Substitutions in an antibody Fv against an HTH cro/C1-type domain-containing protein

The target was an HTH cro/C1-type domain-containing protein: MSERLANSLKDERARLNLTQADLATLVGVSRKTINTVENEVFVPSALLALKLAAALGKPVEAVFRVEYG

The starting Fv, with VH and VL each numbered sequentially, was: VH: QLQLQESGPGLVKPSETLTLTCTVSGGSISDLYYLWVWIRQPPGKGLEWIGHILPFGATNYNPSLKSRVTVSVDTSKNQFSLKLNSVAATDTALYYCAREANHDGSLYLDIWGQGTLVTVSS VL: QSALTQPASVSGSPGQSITISCTGTSSDIGGGNYVSWYQQHPGKAPELMIYKVSERPSGVSDRFSGSKSGNTASLTISGLQAEDEADYYCSSGRIMRPTVFGGGTKLTVL

The predicted pose of the binder on its target:
């Protein structure tokens, strides 16, 4: 597949000293869900992406990006 | 313009539960980038953060109060509430509700209610 | 919750500059942590003066500036005016962490 949803979740949560479990708690999902989104195993729903960005205090486009190739 | 108004009893007896409600007008309590906060100030003393609630329902509380405190949101009424159990004279204070903005994970209180005095007395 | 350390009082004359310090630790003030400052006049609710260490909200005079170095944040008020007489609180707030306030500083304008 030539397109993917890239993200800055790892860098952003590290900047805020948050674990995957912490971020999961903030948005009401499992730690595994955060891990699979962060590692691009699972493409989140728009709702989950918006919640994650809001928890980080950032616009969604600052956290998630479409990449090609 | 978003405004916050505290409501609840001005007098509470020792060992009882204090319940305060903050009504949000001119904006939505469901805005994803804001948290809803309770702060108190004993007469003649400094500000003490009680706790906050995120729009998704996660909470954080002051560790010294955590065992007695619950903050909750009622989105249908555009309100959030403070419940403080087992009050004592030391809980006498001016109680504020506030809006907390989240910018890059930095939290700050950009809008405050007027405050409501709660006295704990027999 | 541990308080941030502020001087109990500071004073200055009209037209002077004064600085209020706020000292904490690497976990609340230092590093990449953010600081906000609040002004409280007698009988009034606090009002946000500075956020993200040095940013002013709309409507706050540019006489108010913020900075930090190490574990100490500073609020500087230049061109001191009588209406600046108030209590000032620093605060450190971060998602997933309890917010802490300083003990407050009473500013007197002589």
């Amino acid at each position: 597949m030539s397109e993917r949803l890239a993200n800055s979740l790892k860098d952003e949560r590290a900047r805020l000293n948050l674990t995957q479990a912490d971020l999961a708690t903030l948005v009401g999902v499992s730690r595994k869900t955060i891990n699979t989104v962060e590692n691009e195993v699972f493409v989140p729903s728009a709702l989950l992406a918006l919640k994650l960005a809001a928890a980080l205090g950032k616009p969604v486009e600052a956290v998630f990006r479409v990449e090609y190739g | 313009q978003l405004q916050l108004q505290e409501s609840g009893p001005g007098l509470v007896k020792p060992s009882e539960t204090l319940t305060l409600t903050c009504t949000v007008s001119g904006g939505s309590i469901s805005d994803l980038y804001y948290l809803w906060v309770w702060i108190r100030q004993p007469p003649g003393k400094g500000l003490e953060w009680i706790g906050h609630i995120l729009p998704f329902g996660a909470t954080n509380y002051n560790p010294s109060l955590k065992s007695r405190v619950t903050v909750s949101v009622d989105t249908s009424k555009n309100q959030f509430s403070l419940k403080l159990n087992s009050v004592a004279a030391t809980d006498t204070a001016l109680y504020y509700c506030a809006r907390e903005a989240n910018h890059d994970g930095s939290l700050y209180l950009d809008i405050w209610g007027q405050g409501t005095l709660v006295t704990v007395s027999s | 919750q541990s308080a941030l350390t502020q001087p109990a009082s500071v004073s200055g004359s009209p037209g002077q500059s004064i600085t209020i310090s706020c000292t904490g630790t690497s976990s609340d003030i230092g590093g990449g942590n953010y600081v906000s400052w609040y002004q409280q006049h007698p009988g009034k609710a606090p009002e946000l003066m500075i956020y993200k260490v040095s940013e002013r909200p709309s409507g706050v005079s540019d006489r108010f500036s913020g900075s930090k170095s190490g574990n100490t944040a500073s609020l500087t008020i230049s061109g001191l005016q009588a209406e600046d007489e108030a209590d000032y609180y620093c605060s450190s707030g971060r998602i997933m962490r309890p917010t802490v306030f300083g003990g407050g500083t009473k500013l007197t304008v002589l």

Nothing was measured in a laboratory, and all structures and effects on binding were computed predictions.

Design 1. The substitution VH N102Y replaced a CDR-H3 asparagine that hydrogen-bonded to the backbone of target Ala54 and Ala55, near the end of a helix, and rested against Gly57. Predicted binding was far weaker, and the starting design was retained. The tyrosine kept only the bond to Ala55, while VH Gly105 lost its backbone bond to target Leu56. The bulky ring probably disturbed the seating of the loop.

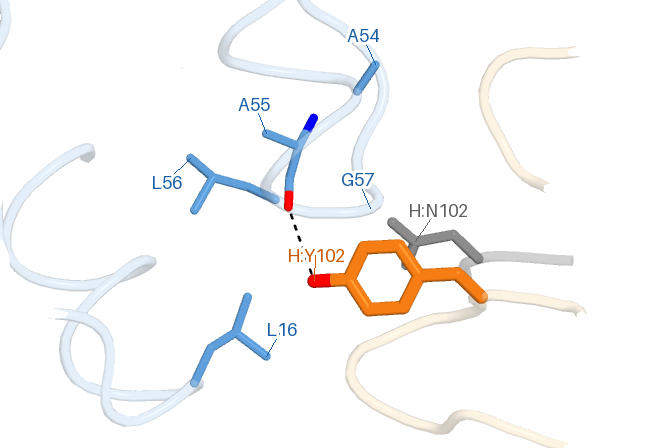
VH N102Y is shown near target Ala54, Ala55 and Gly57, with the old side chain gray, the new one orange and target residues blue. Here and below, any dashes link polar atoms that lie close in one sampled model; the discussion ignores those that don't recur across predictions.

Design 2. In CDR-H2, VH L54F exchanged a leucine that only grazed target Leu26. The result was expected to be a stronger binder and became the best design so far. Phenylalanine packed against Leu26, although VL Ile95 lost its own contact there. The broader ring apparently covered hydrophobic surface that leucine could hardly reach.

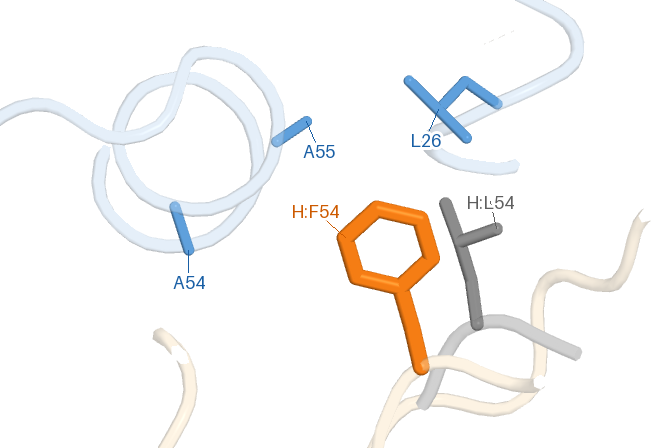
VH L54F is shown beside target Leu26, Ala54 and Ala55.

Design 3. VH F54I and VH F56Y altered two CDR-H2 phenylalanines, which lay against target Leu26 and Lys51, respectively. The pair weakened predicted binding relative to design 2 and was dropped. Isoleucine scarcely reached Leu26, and tyrosine held no consistent contact. Either the shorter reach at position 54 or the added hydroxyl at position 56 could have been responsible.

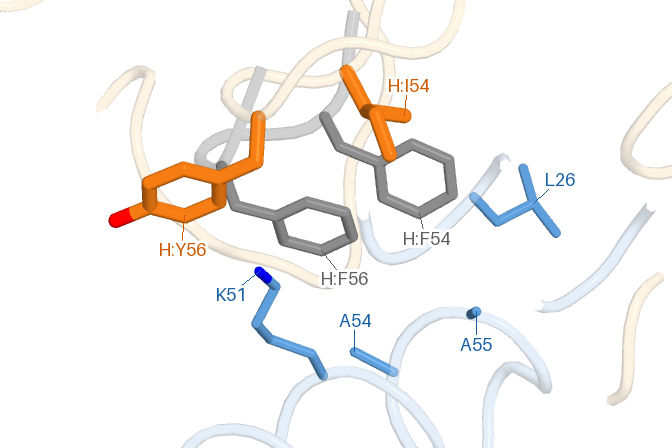
VH F54I and VH F56Y appear with target Leu26, Lys51, Ala54 and Ala55.

Design 4. VH Y33D in CDR-H1 was combined with VH G105L in CDR-H3. The tyrosine had covered target Ala54, Gly57 and Lys58 and hydrogen-bonded to the Lys58 backbone, while the glycine had shared a backbone bond with target Leu56. This design was expected to be a much weaker binder than design 2. Aspartate made no lasting contact, leucine met target Leu16 but lacked the backbone bond, and VH Asn102 lost part of its hold. Removal of the ring and crowding of the loop were both plausible causes.

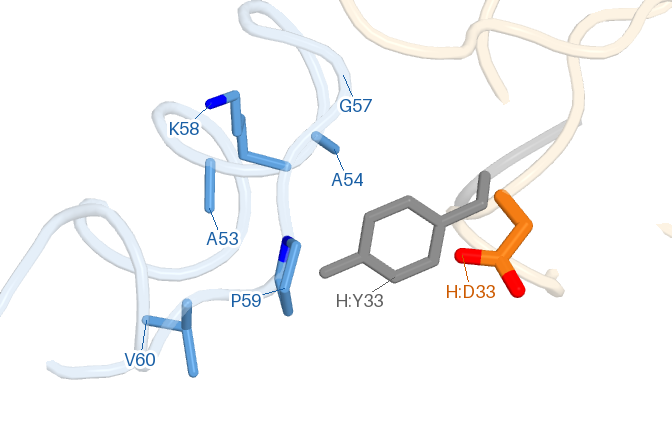
VH Y33D is drawn with nearby target residues, including Ala54, Gly57 and Lys58.

Design 5. VH N102G and VH G105D changed the CDR-H3 residues that together bonded to the backbone of target Ala54, Ala55 and Leu56. Predicted binding was far weaker than for design 2. The Fv could not be placed reliably on the target, so no new contacts could be described. On chemical grounds, losing the amide or putting a charge in place of glycine might have unsettled the loop.

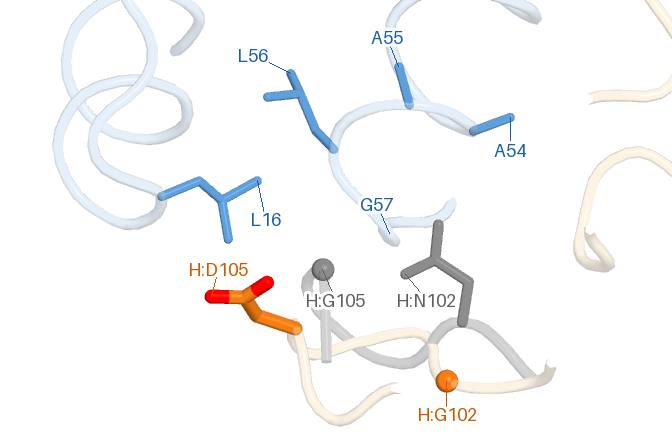
VH N102G and VH G105D are shown with target Leu16 and Ala54 through Gly57.

Design 6. VH D104Q in CDR-H3 accompanied VL R94N in CDR-L3. The aspartate had formed a salt bridge with target Lys58 and used its backbone to bond to Arg15 and Gly57, while the arginine had leaned on target Leu16. A weaker binder was expected, leaving design 2 in place. Glutamine preserved the backbone bonds and touched Lys58 without pairing charges, and asparagine only brushed Leu16. The cost could have come from the lost salt bridge, the reduced packing or both.

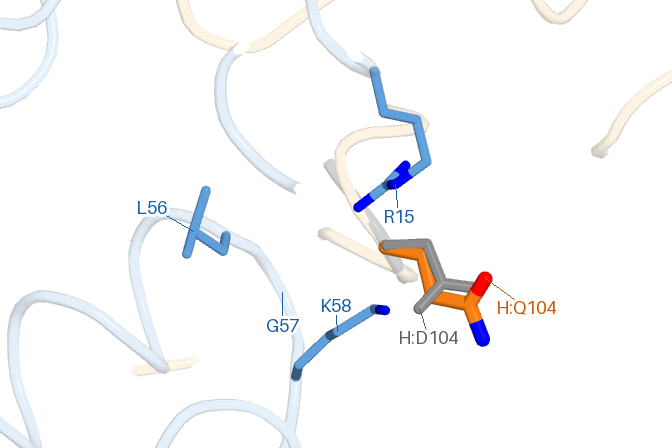
VH D104Q appears beside target Arg15, Leu56, Gly57 and Lys58.

Design 7. VH A58G removed a CDR-H2 methyl group that touched target Leu26, and VH N102D replaced the amide bonded to the backbone of target Ala54 and Ala55. Compared with design 2, predicted binding was much weaker. Glycine had no stable contact, aspartate merely skimmed the helix end, and VH Gly105 lost its bond to target Leu56. A carboxylate cannot donate hydrogen bonds to backbone carbonyls, which offered a likely explanation, though the two substitutions were not separated.

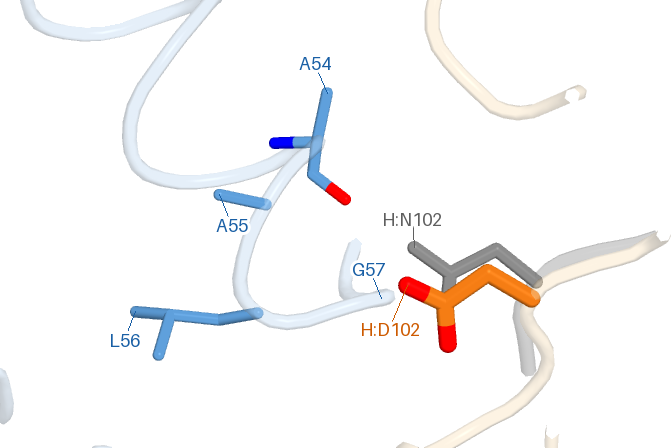
VH N102D is drawn with target Ala54, Ala55, Leu56 and Gly57.

Design 8. In CDR-L3, VL M96H replaced a methionine that stretched across target Leu18, Asp22 and Leu26. This variant was expected to be a weaker binder than design 2. Histidine retained only the Leu18 contact. Its rigid, polar ring probably suited this largely hydrophobic patch less well than the flexible methionine had.

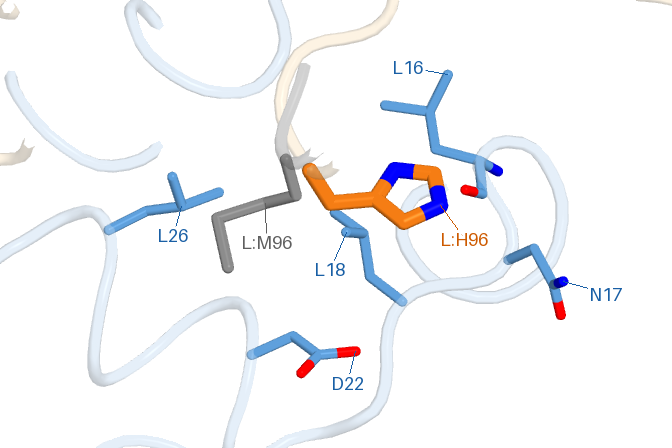
VL M96H is shown near target Leu18, Asp22 and Leu26.

Design 9. VH N102K, made alone, replaced the asparagine that engaged target Ala54, Ala55 and Gly57. Predicted binding was far weaker, and design 2 remained the best design so far. No dependable arrangement of the complex emerged. Lysine can donate hydrogen bonds, but it was presumably too long to make them where the compact amide had.

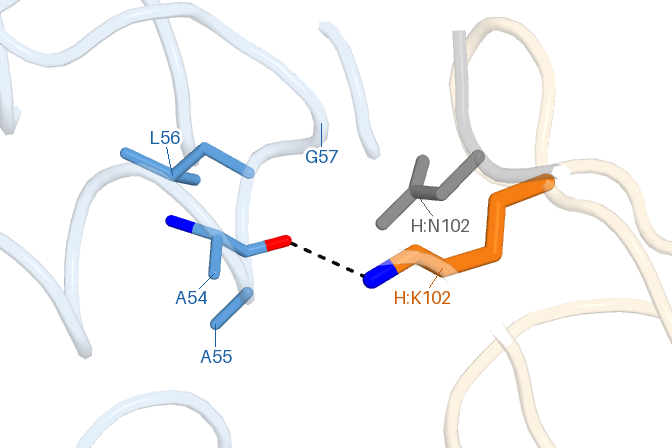
VH N102K appears with target Ala54 through Gly57.

Design 10. VH F56W enlarged the CDR-H2 aromatic residue that rested on target Lys51. Predicted binding was stronger than for design 2, and the substitution was carried forward. Tryptophan kept that contact, extended over target Ala54 and Ala55, and hydrogen-bonded to the Leu26 backbone. Nearby, VL Ile95 regained contact with target Leu26 as VH Ala58 drew away. The indole probably helped by combining a wide nonpolar face with an NH donor that phenylalanine lacked.

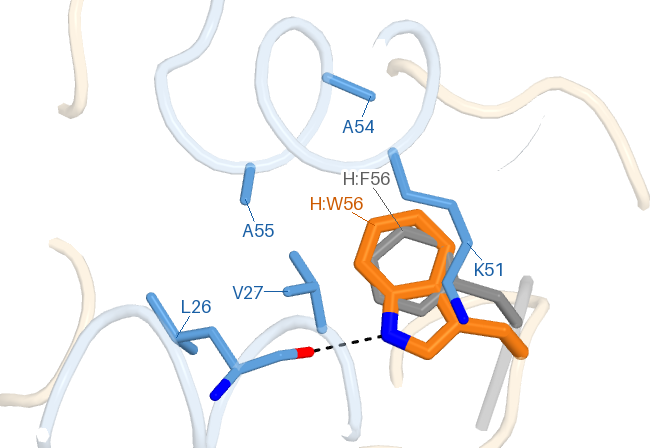
VH F56W is shown among target Leu26, Val27, Lys51, Ala54 and Ala55.

Design 11. VH Y33K and VH F54N replaced two rings. The tyrosine had contacted target Ala54 and Lys58, bonding to the latter's backbone, and the phenylalanine had spanned target Leu26 and Ala55. The design was expected to be a weaker binder than design 10 and was set aside. Lysine found no regular partner, and asparagine hardly met Leu26. The polar replacements seemed unable to reproduce the aromatic packing, although their separate costs were unknown.

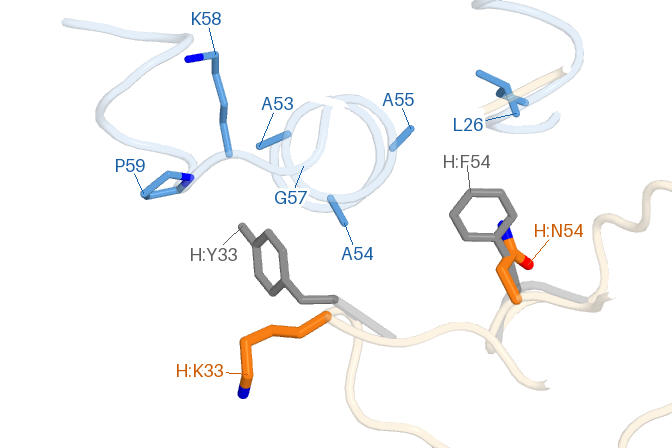
VH Y33K and VH F54N are drawn near target Leu26, Ala54, Ala55 and Lys58.

Design 12. In CDR-H1, VH L32I swapped a leucine lying against target Leu50 for its isomer. Predicted binding was essentially unchanged, so design 10 was kept. Isoleucine reached both target Leu50 and Ala54, but VH Tyr33 lost its hold on target Lys58, and VH Trp56 its packing on target Ala55. The gain and the losses may have roughly cancelled.

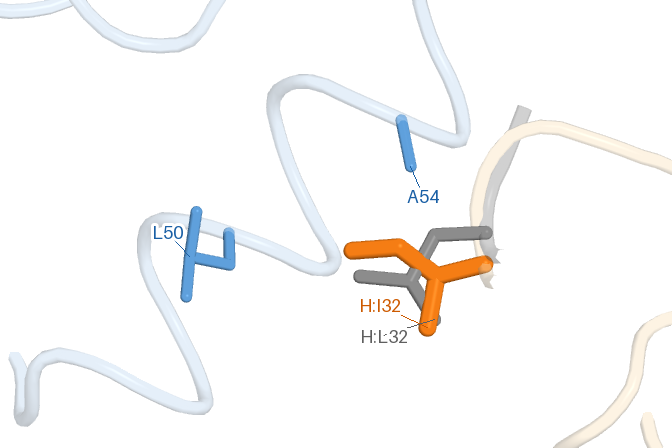
VH L32I appears beside target Leu50 and Ala54.

Design 13. VH F54I was paired with VL I95V in CDR-L3. Both original residues had packed against target Leu26, and the phenylalanine also against Ala55. A far weaker binder than design 10 was predicted. VH Ile54 made only glancing contact with Leu26, and VH Trp56 traded target Ala54 and Ala55 for Val27, whereas VL Val95 touched both target Leu18 and Leu26. These contacts suggested that the missing ring mattered, without excluding a cost from valine.

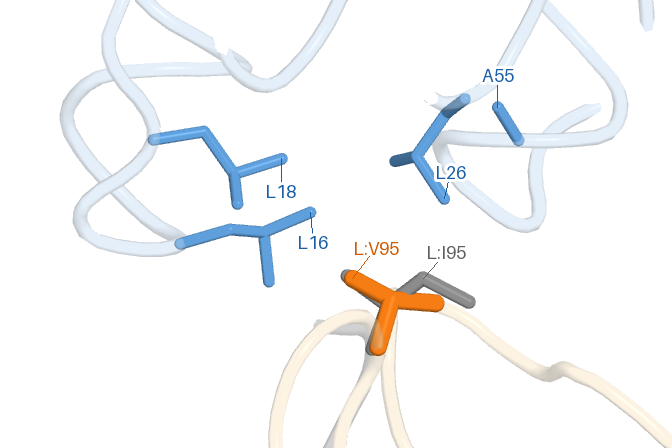
VL I95V is shown with target Leu16, Leu18, Leu26 and Ala55.

Design 14. VH A58V replaced an alanine now at the margin of target Leu26, and VL M96G removed the methionine side chain lying over target Leu18, Asp22 and Leu26. Together they gave stronger predicted binding than design 10, and both were kept. Valine packed against Leu26, glycine made little contact, and VH Trp56 exchanged target Ala55 for Val27. Valine may have filled a gap, or glycine may have relaxed CDR-L3, but neither could be credited alone.

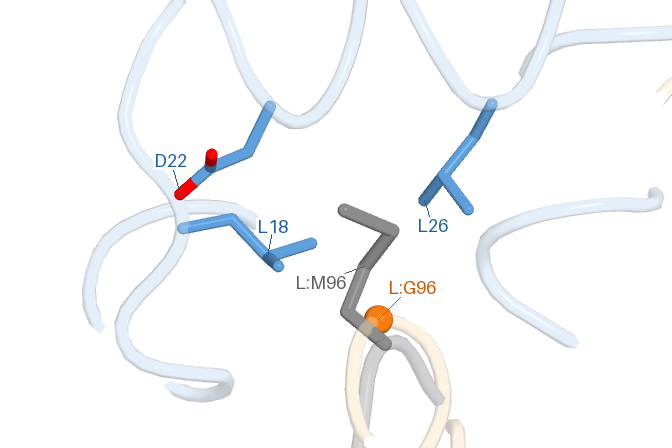
VL M96G is drawn beside target Leu18, Asp22 and Leu26.

Design 15. VH N102Y was made in design 14, where the asparagine still bonded to the backbone of target Ala54 and Ala55 and touched Gly57. Predicted binding was much weaker, and the substitution was discarded. Tyrosine kept the Ala55 bond and lay along target Ala55, Leu56 and Gly57. However, the Ala54 bond disappeared, as did the backbone bonds from VH Asp104 to target Arg15 and from VH Gly105 to target Leu56. Added packing and a new salt bridge between VH Asp104 and target Arg15 apparently could not compensate.

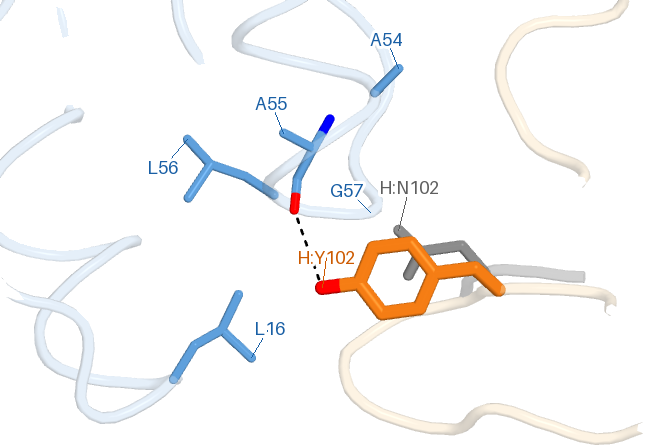
VH N102Y appears with target Leu16 and Ala54 through Gly57.

The best design overall was design 14, carrying VH L54F, VH F56W, VH A58V and VL M96G. Its interface was predicted with confidence, and it was expected to be a far stronger binder than the starting Fv. Its sequence was: VH: QLQLQESGPGLVKPSETLTLTCTVSGGSISDLYYLWVWIRQPPGKGLEWIGHIFPWGVTNYNPSLKSRVTVSVDTSKNQFSLKLNSVAATDTALYYCAREANHDGSLYLDIWGQGTLVTVSS VL: QSALTQPASVSGSPGQSITISCTGTSSDIGGGNYVSWYQQHPGKAPELMIYKVSERPSGVSDRFSGSKSGNTASLTISGLQAEDEADYYCSSGRIGRPTVFGGGTKLTVL

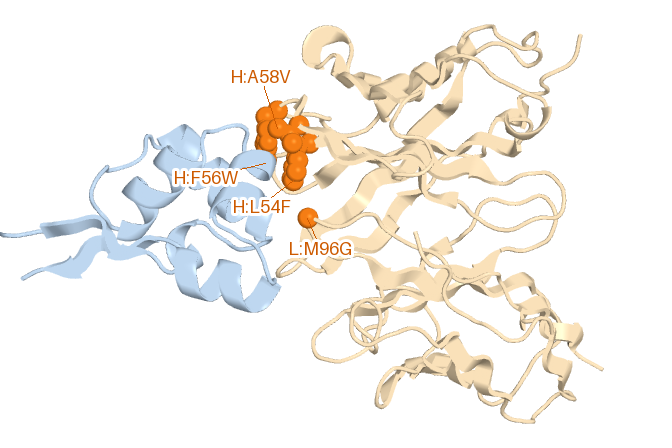
The final complex is shown with the target pale blue, the binder pale orange and the side chains that differ from the start as orange spheres.

The predictions favored, first, a CDR-H3 closely matched to the target backbone from Ala54 to Gly57. This called for the small neutral amide of VH Asn102, since every design that replaced it was predicted to bind far more weakly. VH Gly105 and the acidic VH Asp104, opposite target Lys58, also appeared worth keeping, though each was changed only alongside another residue.

They also favored hydrophobic cover around target Leu26, Ala54 and Ala55, with the clearest support for the aromatic VH Phe54 and the hydrogen-bonding indole of VH Trp56. VH Tyr33, VH Val58, VL Arg94 and VL Ile95 supplied the surrounding packing. VH position 32 accepted leucine or isoleucine, and VL position 96 needed no side chain when VH Val58 was present. The choices to avoid, on these predictions, were bulky or charged residues at VH 102, histidine at VL 96 and, on the less direct evidence of paired substitutions, nonaromatic residues at VH 33 and VH 54.